Scientist: The target is an ASCH domain-containing protein from Eubacteriales: MTEIEMWNEYNKINMNAQNYEAWSFGGNTPEMPDFLADLVLRGIKTATASAYPCYLYENAPLPALGGYNIILNTKGEAVCITETLKVYKIPFDQVSEEHAYKEGEFERTLESWRKIHAEIFTKELKCIGKEFTENMIVVCEEFKVVYPIKES

The starting antibody Fv is: VH: EVQLLESGGGLVQPGGSLRLSCAASGFTFDDYAMSWVRQAPGKGLEWVSAIDDDGDDTYYADSVKGRFTISRDNSKNTLYLQMNSLRAEDTAVYYCVKIIFGWSLLFFLGLGSWGRGTTVTVSS VL: QSVLTQPPSVSEAPGQRVTIACSGSSSNIGSRYVSWYQQLPGKAPTLLIYYDYMRPSGVSDRFSGSKSGTSASLAISGLQSEDEADYYCAALDISSDSIVFGGGTKVTVL

Where do they meet?

Colleague: All structures and binding outcomes here are computed, not measured. Numbering runs sequentially along each chain. Heavy-chain CDR-H3 lies against the target's helical residues M32, F35, I116 and I120. The light chain covers target F35, D38 and R42, plus loop residues F106 and E107.

Scientist: What happens with heavy-chain D to S at position 53 and F to R at position 107?

Colleague: A large predicted loss. Heavy-chain D53 pairs with target K123, and F107 rests against target F106, I116 and E119. The variant has no reliable pose; losing a salt bridge and putting charge into a hydrophobic patch could both hurt.

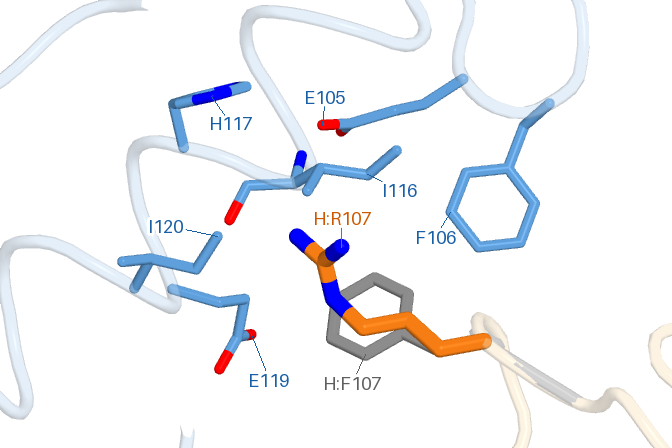
Heavy-chain F to R at position 107, overlaid on the parent's pose near target F106, I116 and E119, with the old side chain gray, the new orange and the target blue. In every panel, a dashed line is a polar contact in that particular model; some don't hold up in repeat predictions, and the text doesn't count them.

Scientist: And heavy-chain L to N at position 106 with light-chain Y to R at position 53?

Colleague: Predicted affinity increases, and this becomes the parent. Leucine only rests against target K115, whereas asparagine hydrogen-bonds to K115 and E119. Arginine trades tyrosine's hydrogen bonds to target D38 and R42 for a D38 salt bridge, despite R42's nearby positive charge. Either replacement could supply the gain.

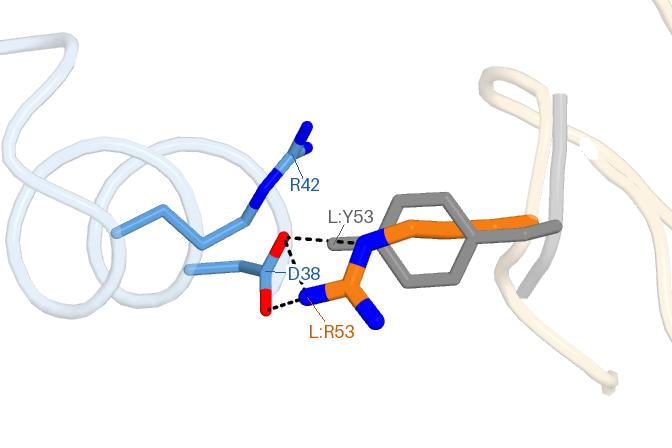
Light-chain Y to R at position 53, beside target D38 and R42.

Scientist: What about heavy-chain G to D at position 102 and W to F at position 103?

Colleague: It is predicted to bind far worse, with no dependable placement. The parent's glycine skims target N28 and T29, while tryptophan contacts N28, I120 and K123. Aspartate may crowd the loop, and phenylalanine offers less surface.

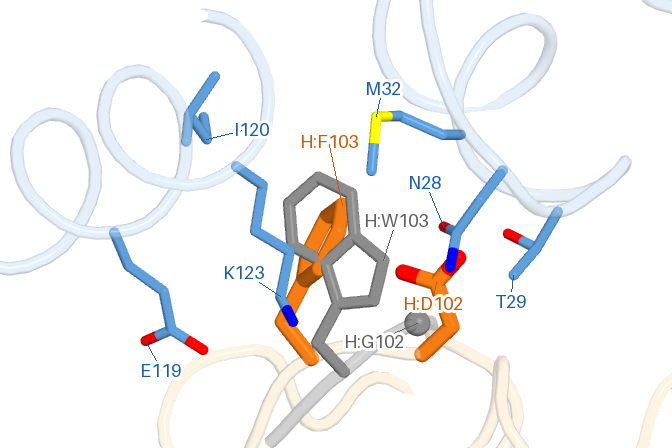
Heavy-chain G to D at position 102 and W to F at position 103, overlaid near target N28, I120 and K123.

Scientist: Heavy-chain D to L at position 31, with light-chain Y to N at position 51?

Colleague: The modelled interface deteriorates sharply. Leucine still touches target N28, but a backbone hydrogen bond disappears. In CDR-L2, tyrosine reaches target F35, D38, L39 and R42; asparagine keeps only F35, probably because it is too short.

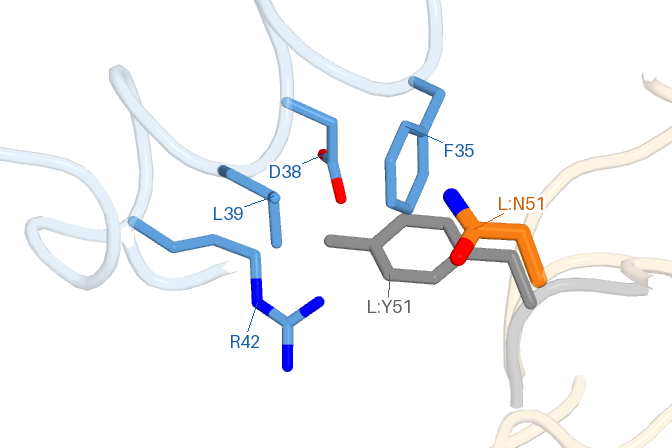
Light-chain Y to N at position 51, with target F35, D38, L39 and R42.

Scientist: How about light-chain Y to I at position 33 and M to I at position 54?

Colleague: Predicted affinity decreases greatly. Tyrosine's packing against target F35 and F106 and its hydrogen bond to the F106 backbone shrink to a glancing contact. Methionine's contact with target D38 also fades. Branched isoleucine may lack the reach at both positions.

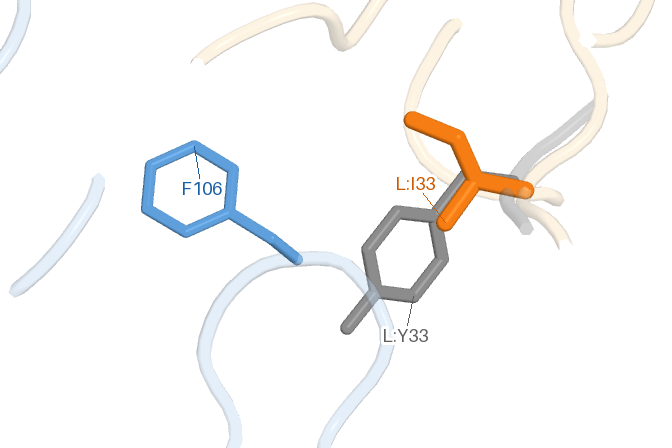
Light-chain Y to I at position 33 near target F106, with the parent overlaid on the variant's pose.

Scientist: Take heavy-chain N to L at position 106 with light-chain R to Y at position 32.

Colleague: That is predicted to be strongly deleterious, and the pose is uncertain. Leucine cannot make asparagine's hydrogen bonds to target K115 and E119, nor tyrosine arginine's salt bridge to target E107. The starting design accommodates this leucine, so the lost charge may matter.

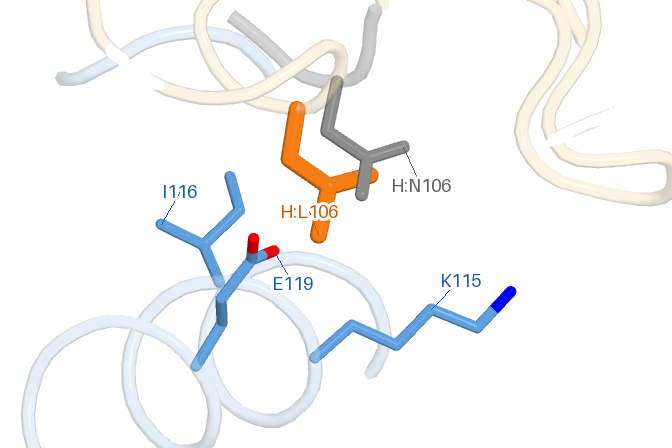
Heavy-chain N to L at position 106, near target K115 and E119.

Scientist: And heavy-chain D to N at position 53 with light-chain I to Y at position 94?

Colleague: Another large predicted loss, without a trustworthy pose. Asparagine removes the charge paired with target K123, while tyrosine may be too bulky where isoleucine meets target E107.

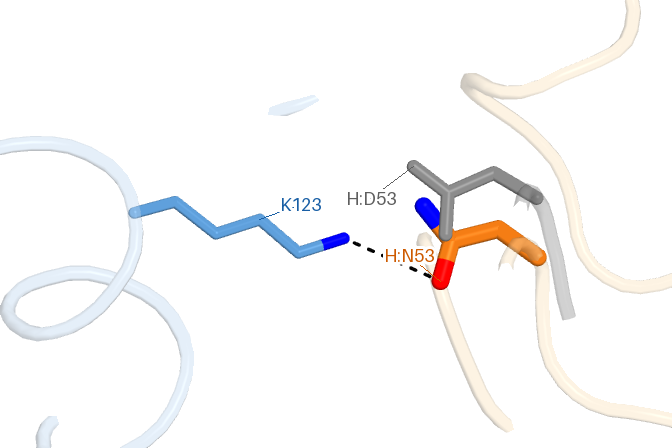
Heavy-chain D to N at position 53, beside target K123.

Scientist: What of heavy-chain W to S at position 103 with light-chain Y to I at position 33?

Colleague: This variant is predicted to bind much worse. Serine keeps the hydrogen bond to target N28 but loses I120 and K123. Isoleucine touches target F106 but loses F35 and the backbone hydrogen bond. The large rings seem useful for spanning several residues.

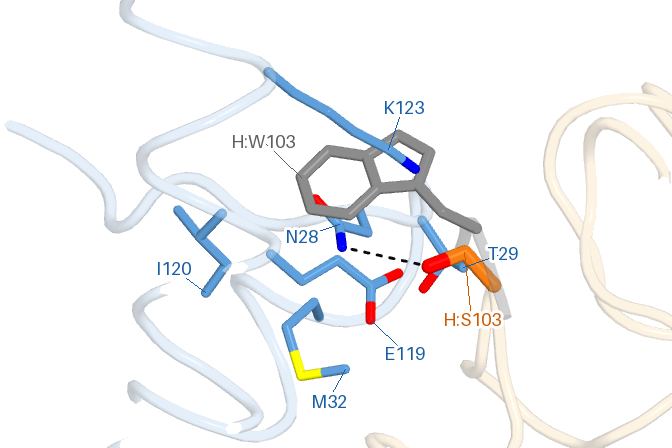
Heavy-chain W to S at position 103, with target N28, I120 and K123.

Scientist: Heavy-chain F to V at position 108, plus light-chain Y to N at position 50?

Colleague: The pair is predicted to be neutral, so the parent stays. Either heavy-chain residue only grazes target F106, and the framework tyrosine gives up a marginal contact with target E31. Light-chain Y51 also loses its hydrogen bonds to target D38 and R42, suggesting these are dispensable here.

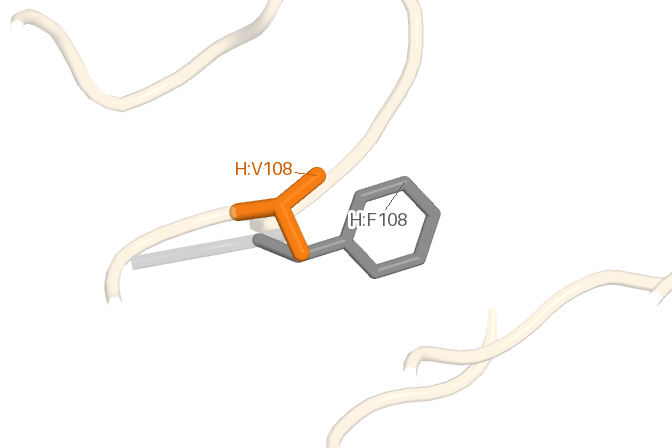
Heavy-chain F to V at position 108, with no target residue near enough to draw.

Scientist: Suppose we combine heavy-chain W to F at position 103 and N to L at position 106.

Colleague: Predicted affinity decreases steeply, and no clear pose emerges. Phenylalanine may not span target N28, I120 and K123 as tryptophan does, and leucine lacks a polar group for target K115 and E119.

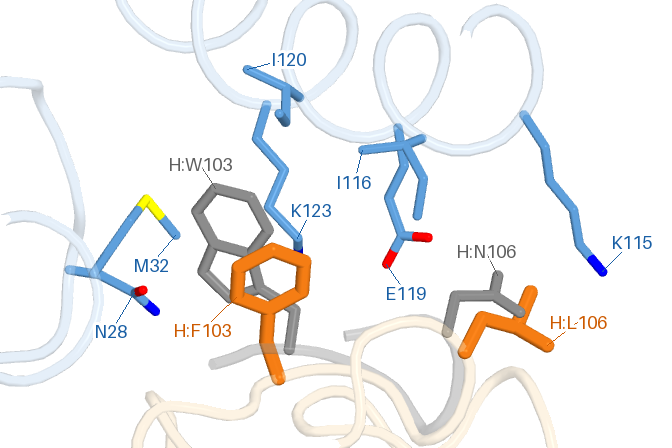
Heavy-chain W to F at position 103 and N to L at position 106, overlaid near target N28, K115, E119 and I120.

Scientist: What about heavy-chain F to M at position 101 with light-chain D to E at position 97?

Colleague: The modelled interface improves, and both replacements carry forward. Methionine preserves phenylalanine's contacts with target E31, M32 and F35. In CDR-L3, aspartate has no stable partner, whereas the longer glutamate forms a salt bridge with target K115. That may explain the gain, though neither replacement is tested alone.

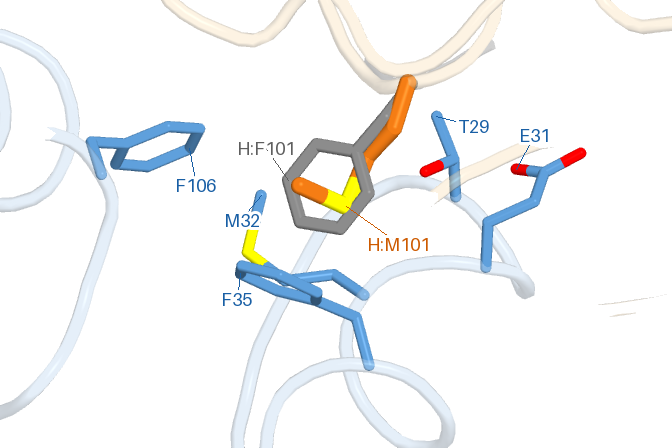
Heavy-chain F to M at position 101, near target E31, M32 and F35.

Scientist: And light-chain Y to F at position 33 with I to H at position 94?

Colleague: It is predicted to bind far worse. Phenylalanine still touches target F106 but lacks the hydroxyl for its backbone, and loses F35. Histidine only brushes target E107, where isoleucine sits snugly. An aromatic ring alone may be insufficient at light-chain position 33.

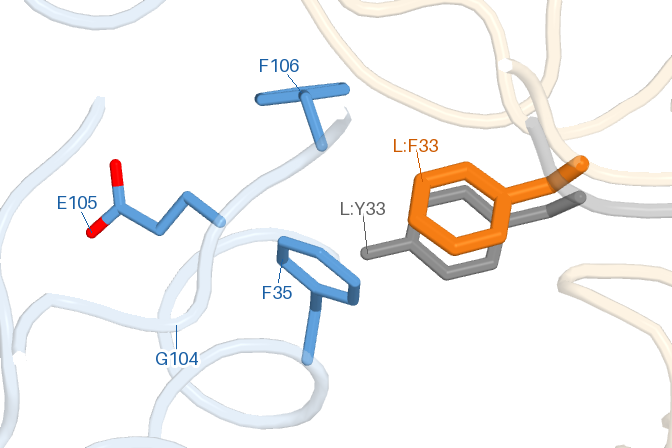
Light-chain Y to F at position 33, with target F35 and F106.

Scientist: Heavy-chain G to E at position 102, with light-chain R to F at position 53?

Colleague: A large predicted loss, with the pose unresolved. Phenylalanine cannot keep arginine's salt bridge to target D38, and glutamate may not fit where glycine skims target T29.

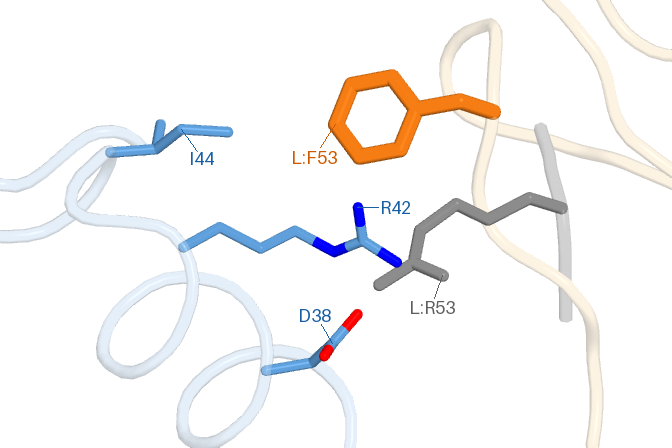
Light-chain R to F at position 53, beside target D38 and R42.

Scientist: How does heavy-chain Y to N at position 32 fare with light-chain S to I at position 31?

Colleague: It is predicted to be beneficial and becomes the parent. Asparagine gives up tyrosine's contacts with target T29 and E31, while light-chain Y50 now meets E31. Isoleucine settles against target E107, which serine scarcely reaches. The added packing may outweigh the losses, but the contacts don't settle it.

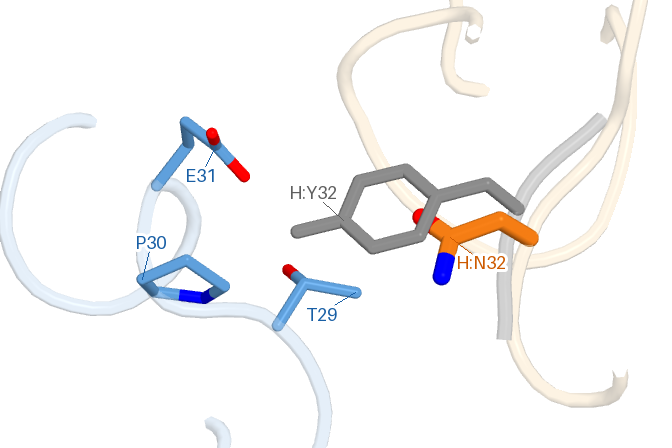
Heavy-chain Y to N at position 32, near target T29, P30 and E31.

Scientist: What about heavy-chain W to F at position 103 and N to T at position 106?

Colleague: Predicted affinity decreases sharply, leaving no credible pose. Tryptophan's broad contact with target N28, I120 and K123 probably shrinks, and threonine may miss asparagine's hydrogen bond to target E119.

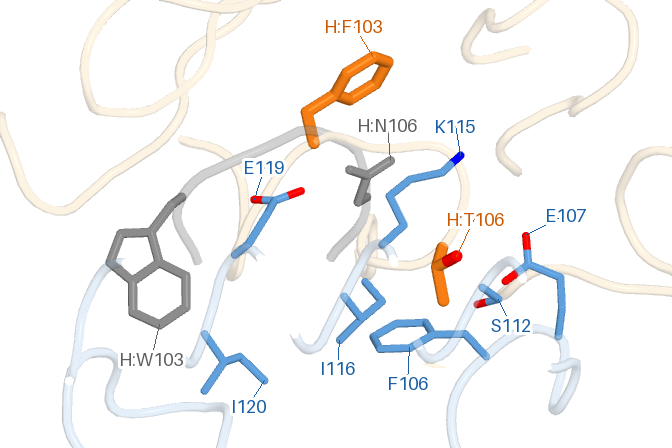
Heavy-chain W to F at position 103 and N to T at position 106, overlaid near target K115, E119 and I120.

Scientist: And heavy-chain N to T at position 106 with light-chain I to S at position 31?

Colleague: That is predicted to be highly deleterious, and its placement is unreliable. In the parent, asparagine engages target K115 and E119, and isoleucine meets target E107. Earlier parents tolerate this serine, so threonine is the likelier cause.

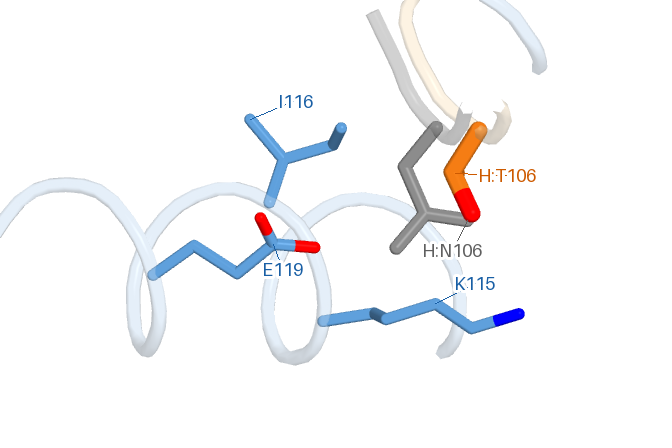
Heavy-chain N to T at position 106, overlaid near target K115, I116 and E119.

Scientist: Which design comes out best?

Colleague: The one carrying heavy-chain N32, M101 and N106 with light-chain I31, R53 and E97. It is predicted to bind far better than the start, with a confident interface, although the light-chain E97 salt bridge is not among its final contacts. Its sequence is: VH: EVQLLESGGGLVQPGGSLRLSCAASGFTFDDNAMSWVRQAPGKGLEWVSAIDDDGDDTYYADSVKGRFTISRDNSKNTLYLQMNSLRAEDTAVYYCVKIIMGWSLNFFLGLGSWGRGTTVTVSS VL: QSVLTQPPSVSEAPGQRVTIACSGSSSNIGIRYVSWYQQLPGKAPTLLIYYDRMRPSGVSDRFSGSKSGTSASLAISGLQSEDEADYYCAALDISSESIVFGGGTKVTVL

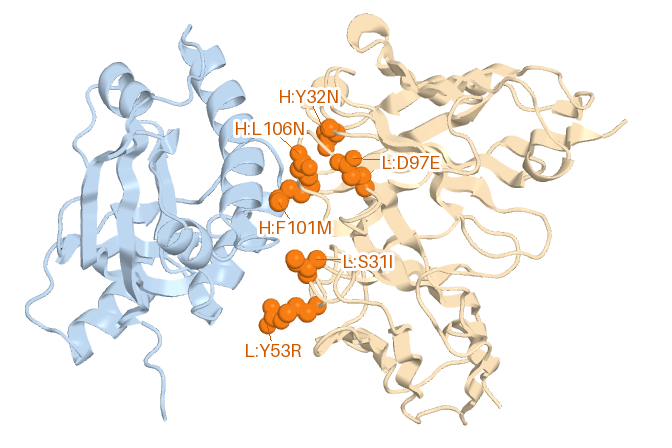
The final complex, with the target pale blue, the binder pale orange and side chains differing from the start as orange spheres.

Scientist: So what does this target want?

Colleague: The predictions favor a hydrophobic centre: heavy-chain M101, W103 and F107 against target M32, F35, I116 and I120, with light-chain Y33 and Y51 around target F35. At the rim they favor matched polar partners: heavy-chain D53 for target K123, heavy-chain N106 for target E119, and light-chain R32 and R53 for target E107 and D38.

Because replacements come in pairs, individual contributions remain inferences. Still, the predictions argue against shrinking those aromatics, removing those charges, or swapping light-chain I94 for a ring. They also disfavor an acid at heavy-chain position 102, and leucine or threonine in place of heavy-chain N106.